Biochemist: The target is a carrier domain-containing protein from Actinomycetes.

Its sequence: MTMATLNDVKWYITETFAPDIGPDELPEDIDLNATGILTSVSTVQLLGWCGRTFRVPINSLAIDPEQLRTPLSIAEFIDAHRTDTQLEKGE

The starting nanobody, numbered sequentially along its chain: EVQLVESGGGVVQPGGSLRLSCAASGFPDSQYLMYWYRQAAGIERELIARISTRGNKAYVDSVKGRFTISRDNSENTMYLQMNSLRAEDTGLYYCAATGRAGSPYRASMYWGQGTLVTVSS

Structural biologist: Every structure here, and every verdict on binding, is computed rather than measured.

Biochemist: Would Y35K likely compromise the binder's hold on the target?

Structural biologist: Yes, it is predicted to weaken it greatly. In the parent, Y35 of CDR1 rests against the target's T35, while the mutant has no reliable bound pose. A flexible, charged lysine is probably a poor substitute for the aromatic surface.

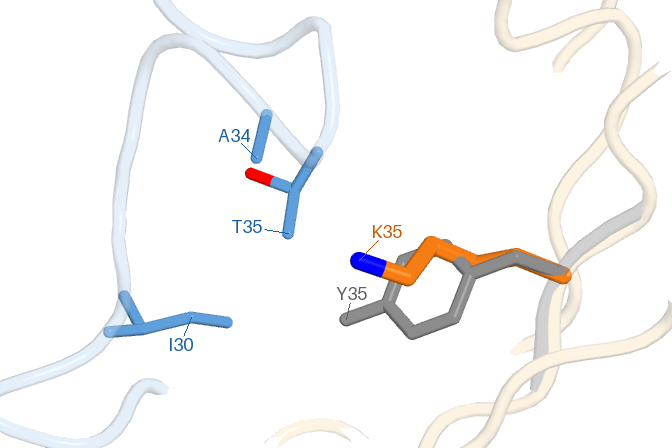
Y35K laid onto the parent's pose near target I30, A34 and T35, with the old side chain gray, the new one orange and target residues blue. Throughout, dashed lines are the polar contacts of just the one model drawn; a bond that most other predictions lack is treated as absent in the text.

Biochemist: Would R50Y be a stronger or a weaker candidate?

Structural biologist: Far weaker, by prediction. R50 in CDR2 forms a salt bridge with the target's D20, lies against its I21 and hydrogen-bonds to its T35 backbone. The mutant cannot be placed with confidence. Tyrosine has bulk, but presumably lacks the charge and reach to do all those jobs.

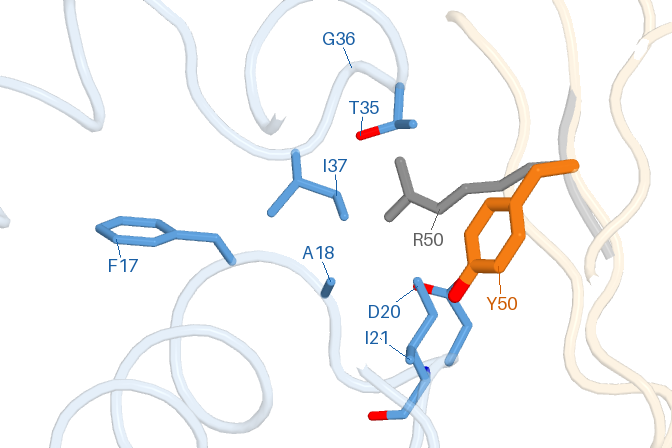
R50Y laid onto the parent's pose near target D20, I21, T35 and G36.

Biochemist: Is S52R a gain-of-affinity mutation?

Structural biologist: No, predicted affinity falls sharply. The small S52 of CDR2 hydrogen-bonds to the backbone of the target's D20, and with arginine no dependable pose emerges. A positive charge might seem attractive beside an aspartate, but so close to the target's backbone there may be no room for it.

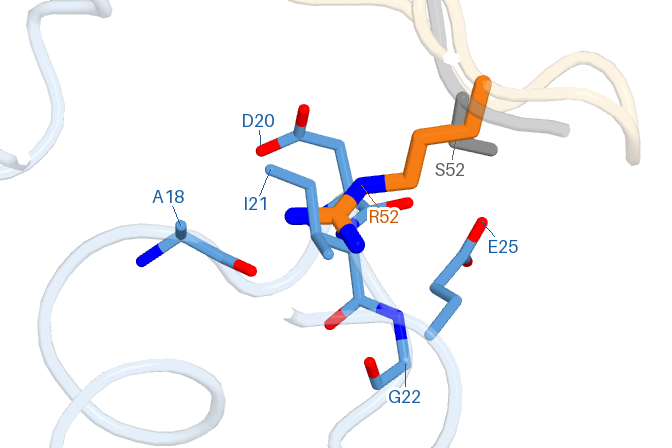
S52R laid onto the parent's pose near target D20, I21, G22 and E25.

Biochemist: Suppose someone swaps in A101P. Is that an upgrade?

Structural biologist: No, a large predicted downgrade. A101 in CDR3 sits against the target's E25, and their backbones share a hydrogen bond. Proline has no amide hydrogen to donate and restricts the loop's shape, either of which could explain why the mutant's placement becomes uncertain.

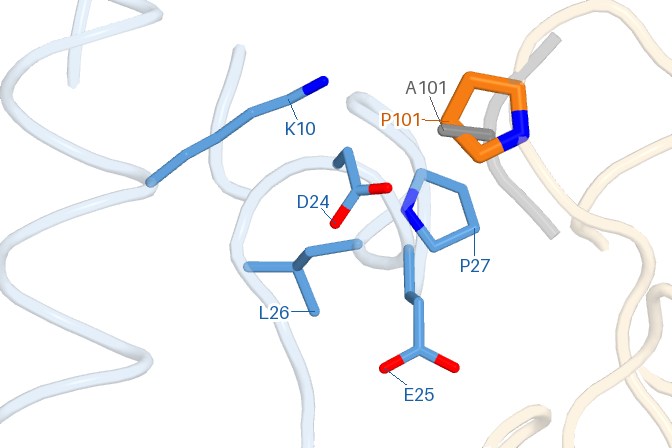
A101P with target D24, E25, L26 and P27.

Biochemist: Is L33I+R100A harmful or helpful?

Structural biologist: Helpful, the prediction says, and this mutant becomes the parent. In CDR1, isoleucine leans on the target's I21 as leucine does. In CDR3, replacing R100 gives up a salt bridge and a backbone hydrogen bond with the target's D24, plus packing on its E25. A100 only grazes target E25 and P27, but the neighboring A101 now settles against target L26 and P27.

A closer-lying loop may outweigh the lost salt bridge, though neither mutation can be credited alone.

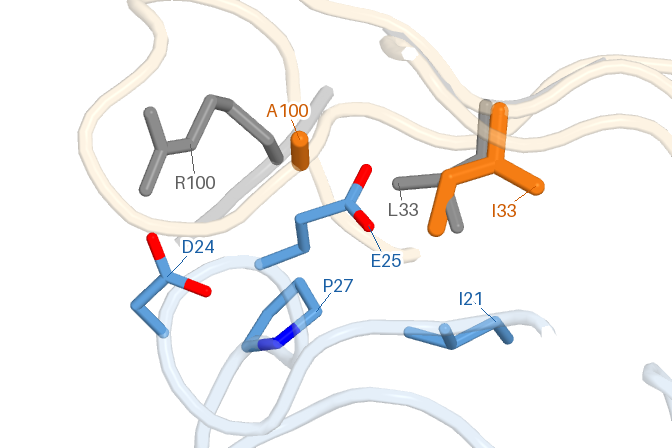
L33I+R100A with target I21, D24, E25 and P27.

Biochemist: With T98V+A107S, would this new parent hold on more firmly?

Structural biologist: No, much less firmly as modelled, with no trustworthy pose. Both positions are in CDR3: T98 brushes the target's I30 and T35, and A107 nestles against its P27, D29 and I30. One mutation removes a hydroxyl and the other adds one at a packed spot, so either could upset the fit.

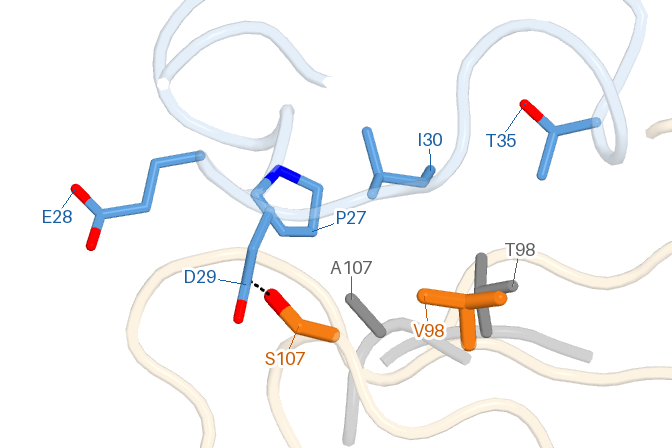
T98V+A107S with target P27, D29, I30 and T35.

Biochemist: Would M109G likely compromise the hold?

Structural biologist: Yes, a severe loss is expected. M109 in CDR3 lies against the target's A34 and T35, whereas glycine keeps no stable contact. The binder's R54 also stops packing on target E25, and its A101 on target L26. Removing the side chain may loosen the loop and shift the wider interface.

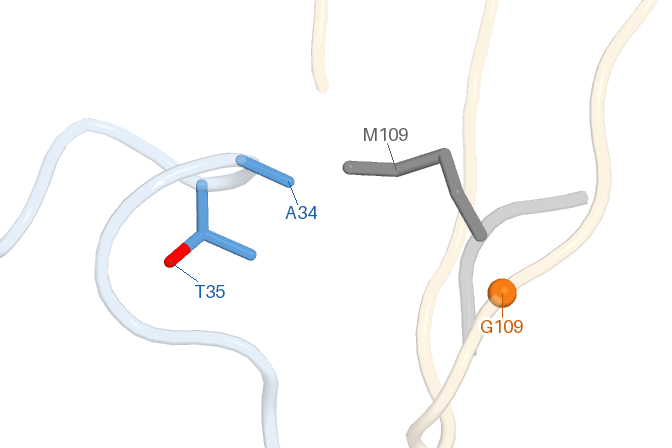
M109G with target A34 and T35.

Biochemist: Would S52Y+A101Y make a stronger or a weaker candidate?

Structural biologist: A much weaker one, it is predicted. S52 bonds to the target's D20 backbone, and A101 to its E25 backbone while fitting against E25, L26 and P27. With tyrosines there, no convincing complex appears. Large rings probably crowd these close approaches, though their effects cannot be separated.

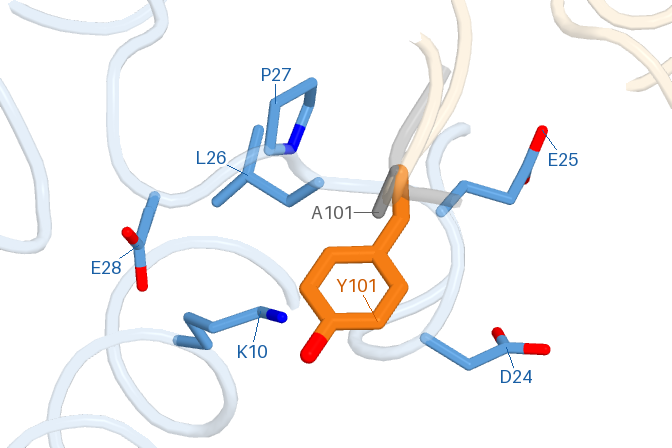
A101Y laid onto the parent's pose near target E25, L26 and P27.

Biochemist: Does A58E bring a gain in affinity?

Structural biologist: No, computed affinity drops steeply. A58 in CDR2 touches the target's D20, and glutamate puts a negative charge beside that aspartate. Repulsion is the likely cause, at the very residue that pairs with the binder's R50.

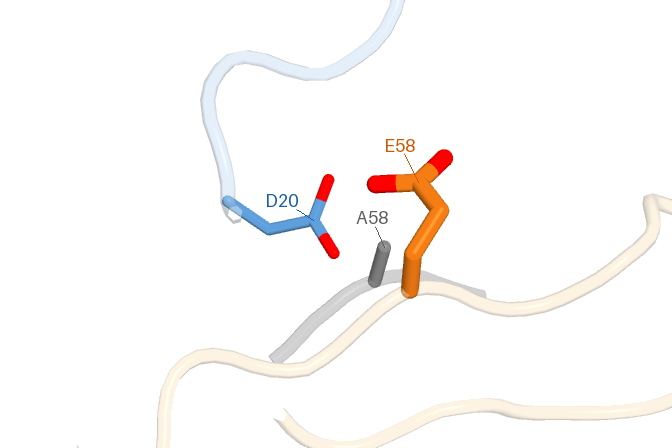
A58E with target D20.

Biochemist: Suppose M109I goes in. Would that be an upgrade?

Structural biologist: No, a major downgrade in modelled binding. Isoleucine keeps methionine's contact with the target's A34 but not with its T35. The binder's R50 loses its hydrogen bond to the target's T35 backbone, and A101 comes away from target L26 and P27, although the binder's R106 now meets P27. Branching next to the backbone may alter how CDR3 sits.

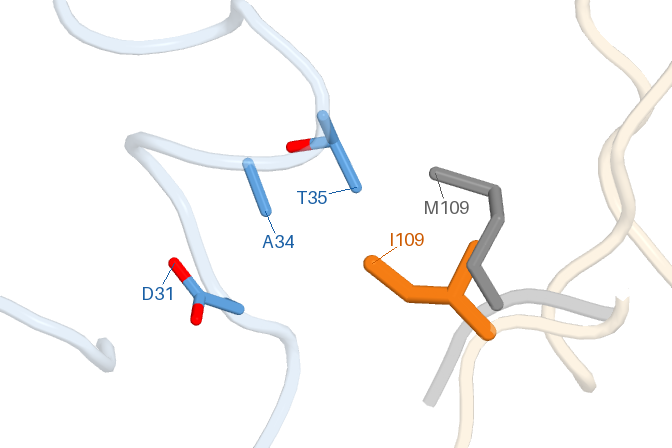
M109I with target D31, A34 and T35.

Biochemist: Is K57R+T98F harmful or helpful?

Structural biologist: Very harmful, by prediction. K57 in CDR2 hardly reaches the target's D20, and T98 only skims its I30 and T35, yet the mutant has no credible pose. Arginine preserves the charge, so the bulky phenylalanine is the more natural suspect, but the pair cannot establish that.

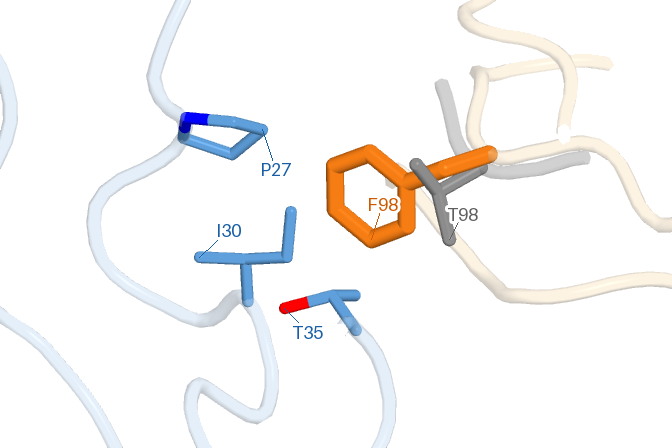
T98F laid onto the parent's pose near target P27, I30 and T35.

Biochemist: Would R50Y give a firmer hold now that the parent carries L33I+R100A?

Structural biologist: No, the predicted hold is again far weaker, and the pose unresolved. R50 still links the target's D20, I21 and T35 backbone in this parent. The changes in CDR1 and CDR3 apparently do nothing to make that arginine dispensable.

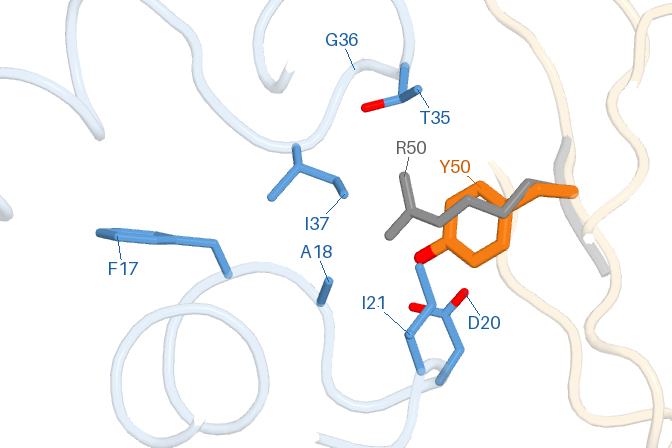
R50Y laid onto the current parent's pose near target D20, I21 and T35.

Biochemist: Would I33N+K57R likely compromise the hold?

Structural biologist: Yes, heavily, according to the prediction, which offers no secure placement. I33 makes a hydrophobic contact with the target's I21, while K57 is marginal to its D20. A polar asparagine plausibly suits that isoleucine poorly, though K57R may share the blame.

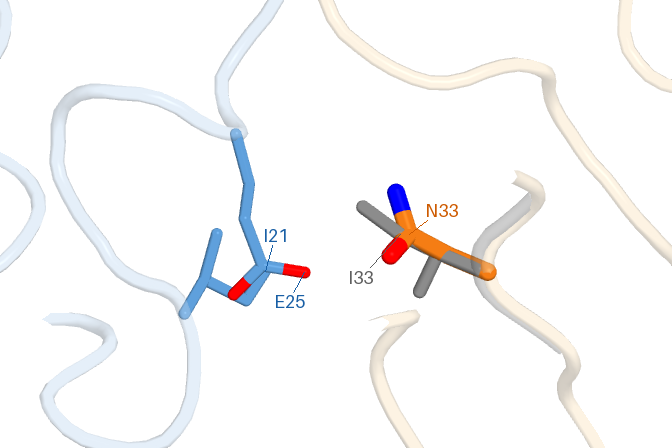
I33N laid onto the parent's pose near target I21 and E25.

Biochemist: Is S52K a stronger or a weaker candidate?

Structural biologist: Far weaker, as computed. Serine's hydrogen bond to the target's D20 backbone gives way to a complex too uncertain to describe. Lysine fares like arginine and the tyrosine-containing pair, which suggests that this position needs a small residue more than a complementary charge.

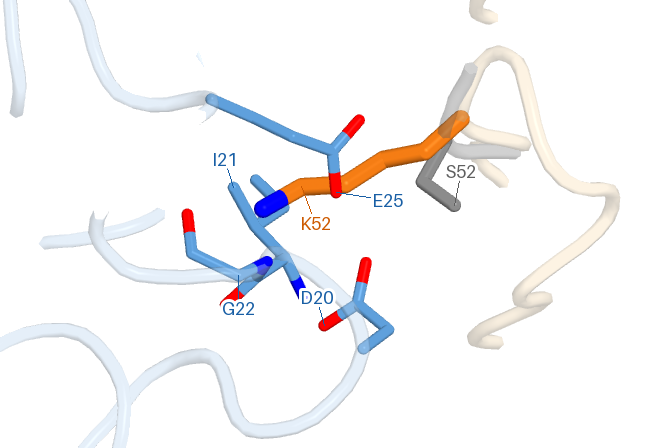
S52K laid onto the parent's pose near target D20, I21, G22 and E25.

Biochemist: Is K57A+T98V a gain-of-affinity combination?

Structural biologist: No, it reduces predicted affinity. Position 57 stays at the fringe of the target's D20. V98 presses on target I30, which threonine only brushes, and the binder's L47 gains contact with target G36. However, the binder's R54, A101 and A107 lose their packing on target E25, P27 and I30, respectively. Valine may win its contact at the expense of A107.

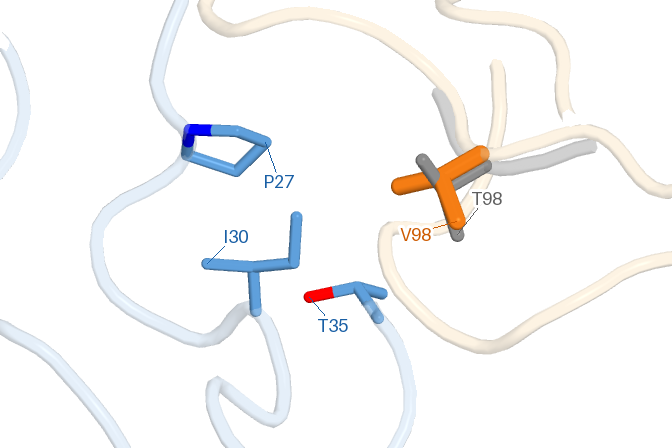
T98V with target P27, I30 and T35.

Biochemist: Suppose someone swaps in R50I+A107T. An upgrade?

Structural biologist: No, a steep predicted downgrade, without a reliable pose. Isoleucine cannot reproduce R50's salt bridge to the target's D20 or its hydrogen bond to the target's T35 backbone. Threonine adds bulk where A107 meets target P27, D29 and I30. Either mutation might be enough.

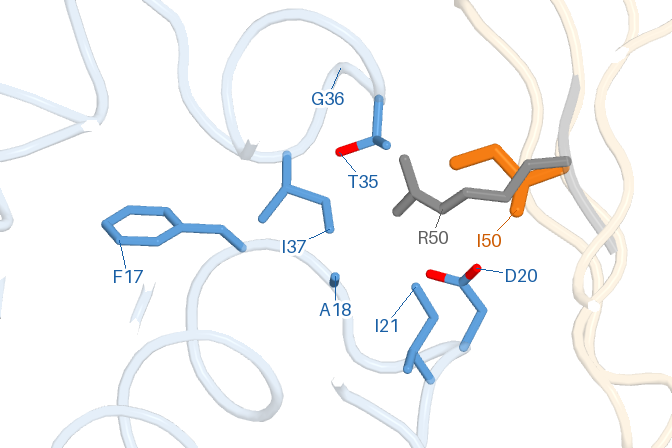
R50I laid onto the parent's pose near target D20, I21 and T35.

Biochemist: Is R50Y+A107L harmful or helpful?

Structural biologist: Strongly harmful as modelled, and the bound arrangement is unclear. It replaces both the arginine that pairs with target D20 and the alanine tucked against target P27, D29 and I30. Since R50Y fares so poorly alone, this says little about leucine, except that it provides no rescue.

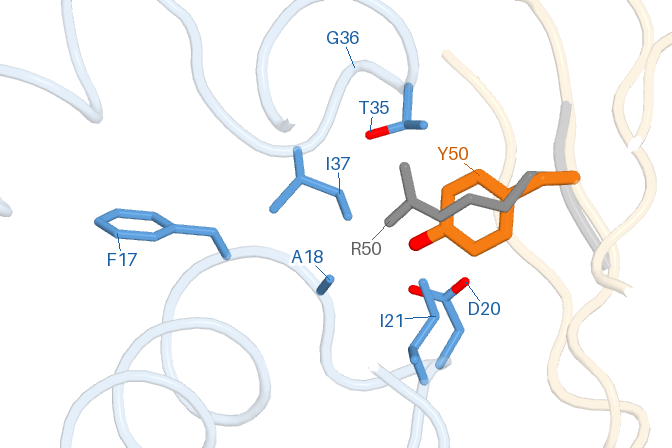
R50Y laid onto the parent's pose near target D20, I21, T35 and I37.

Biochemist: With K57A alone, would the binder hold on more firmly?

Structural biologist: Yes, a firmer hold is predicted, and this mutant becomes the parent. Lysine and alanine both scarcely touch the target's D20. The binder's N56 even loses its hydrogen bond to that residue's backbone, and A101 its contact with target P27, so the contacts don't explain the gain. The result does point to T98V as the liability in K57A+T98V.

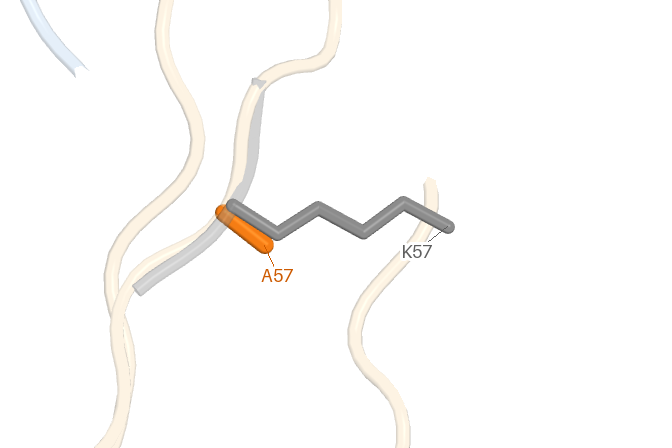
K57A, with no target residue close enough to be drawn.

Biochemist: Would M109L likely compromise the hold?

Structural biologist: Unlikely; the hold is predicted to tighten, and the mutation is kept. In this parent M109 rests on the target's A34, which leucine only grazes, so direct contact doesn't account for the improvement. Unlike glycine and isoleucine, both methionine and leucine offer hydrophobic bulk without a branch next to the backbone, which may support the shape of CDR3.

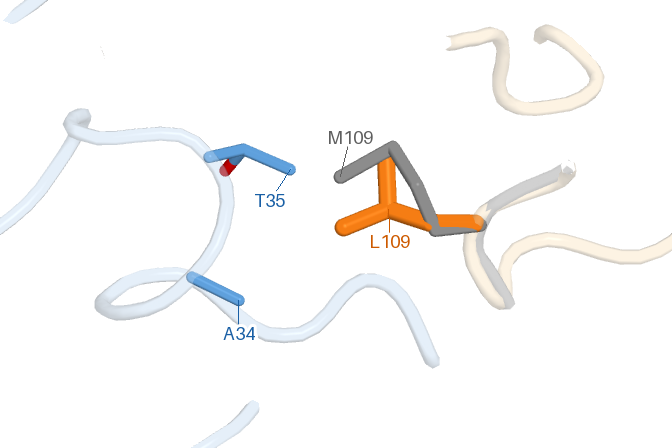
M109L with target A34 and T35.

Biochemist: Which design is best overall?

Structural biologist: The one carrying L33I+K57A+R100A+M109L. Its predicted binding is far better than the starting nanobody's, with moderate confidence in the modelled interface.

Its sequence: EVQLVESGGGVVQPGGSLRLSCAASGFPDSQYIMYWYRQAAGIERELIARISTRGNAAYVDSVKGRFTISRDNSENTMYLQMNSLRAEDTGLYYCAATGAAGSPYRASLYWGQGTLVTVSS

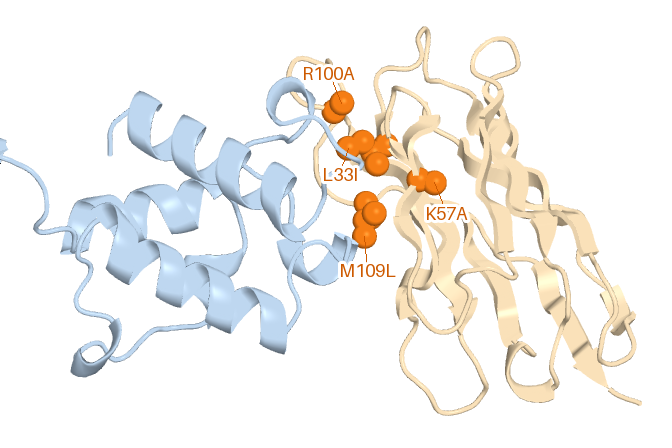
The whole final complex, with the target pale blue, the binder pale orange and the side chains that differ from the start as orange spheres.

Biochemist: What does this target want from a binder?

Structural biologist: The predictions favor a CDR2 that complements the target's acidic residues at specific places. R50 pairs with target D20, lies against I21 and bonds to the backbone of target T35 and G36. A small S52 bonds to the target's D20 backbone, with the binder's N56 and A58 packed against that aspartate. R54 forms salt bridges with target D24 and E25, and T53 hydrogen-bonds to the latter, though no mutant tests those two binder positions.

Around that, they favor close packing: a hydrophobic I33 on target I21, an aromatic Y35 on target T35, and alanines at 101 and 107 along the target's stretch from E25 to I30, with A101 bonding backbone to backbone. The framework's Y37 adds a hydrogen bond to the target's A34 backbone. At the edges, they prefer alanine at 57, leucine at 109 and, at least together with I33, alanine at 100.

They disfavor replacing R50, putting lysine at 35, long side chains at 52, a negative charge at 58, valine at 98, proline at 101, and glycine or isoleucine at 109. Although the site is acidic, positive charge appears to help only where the side chain also fits.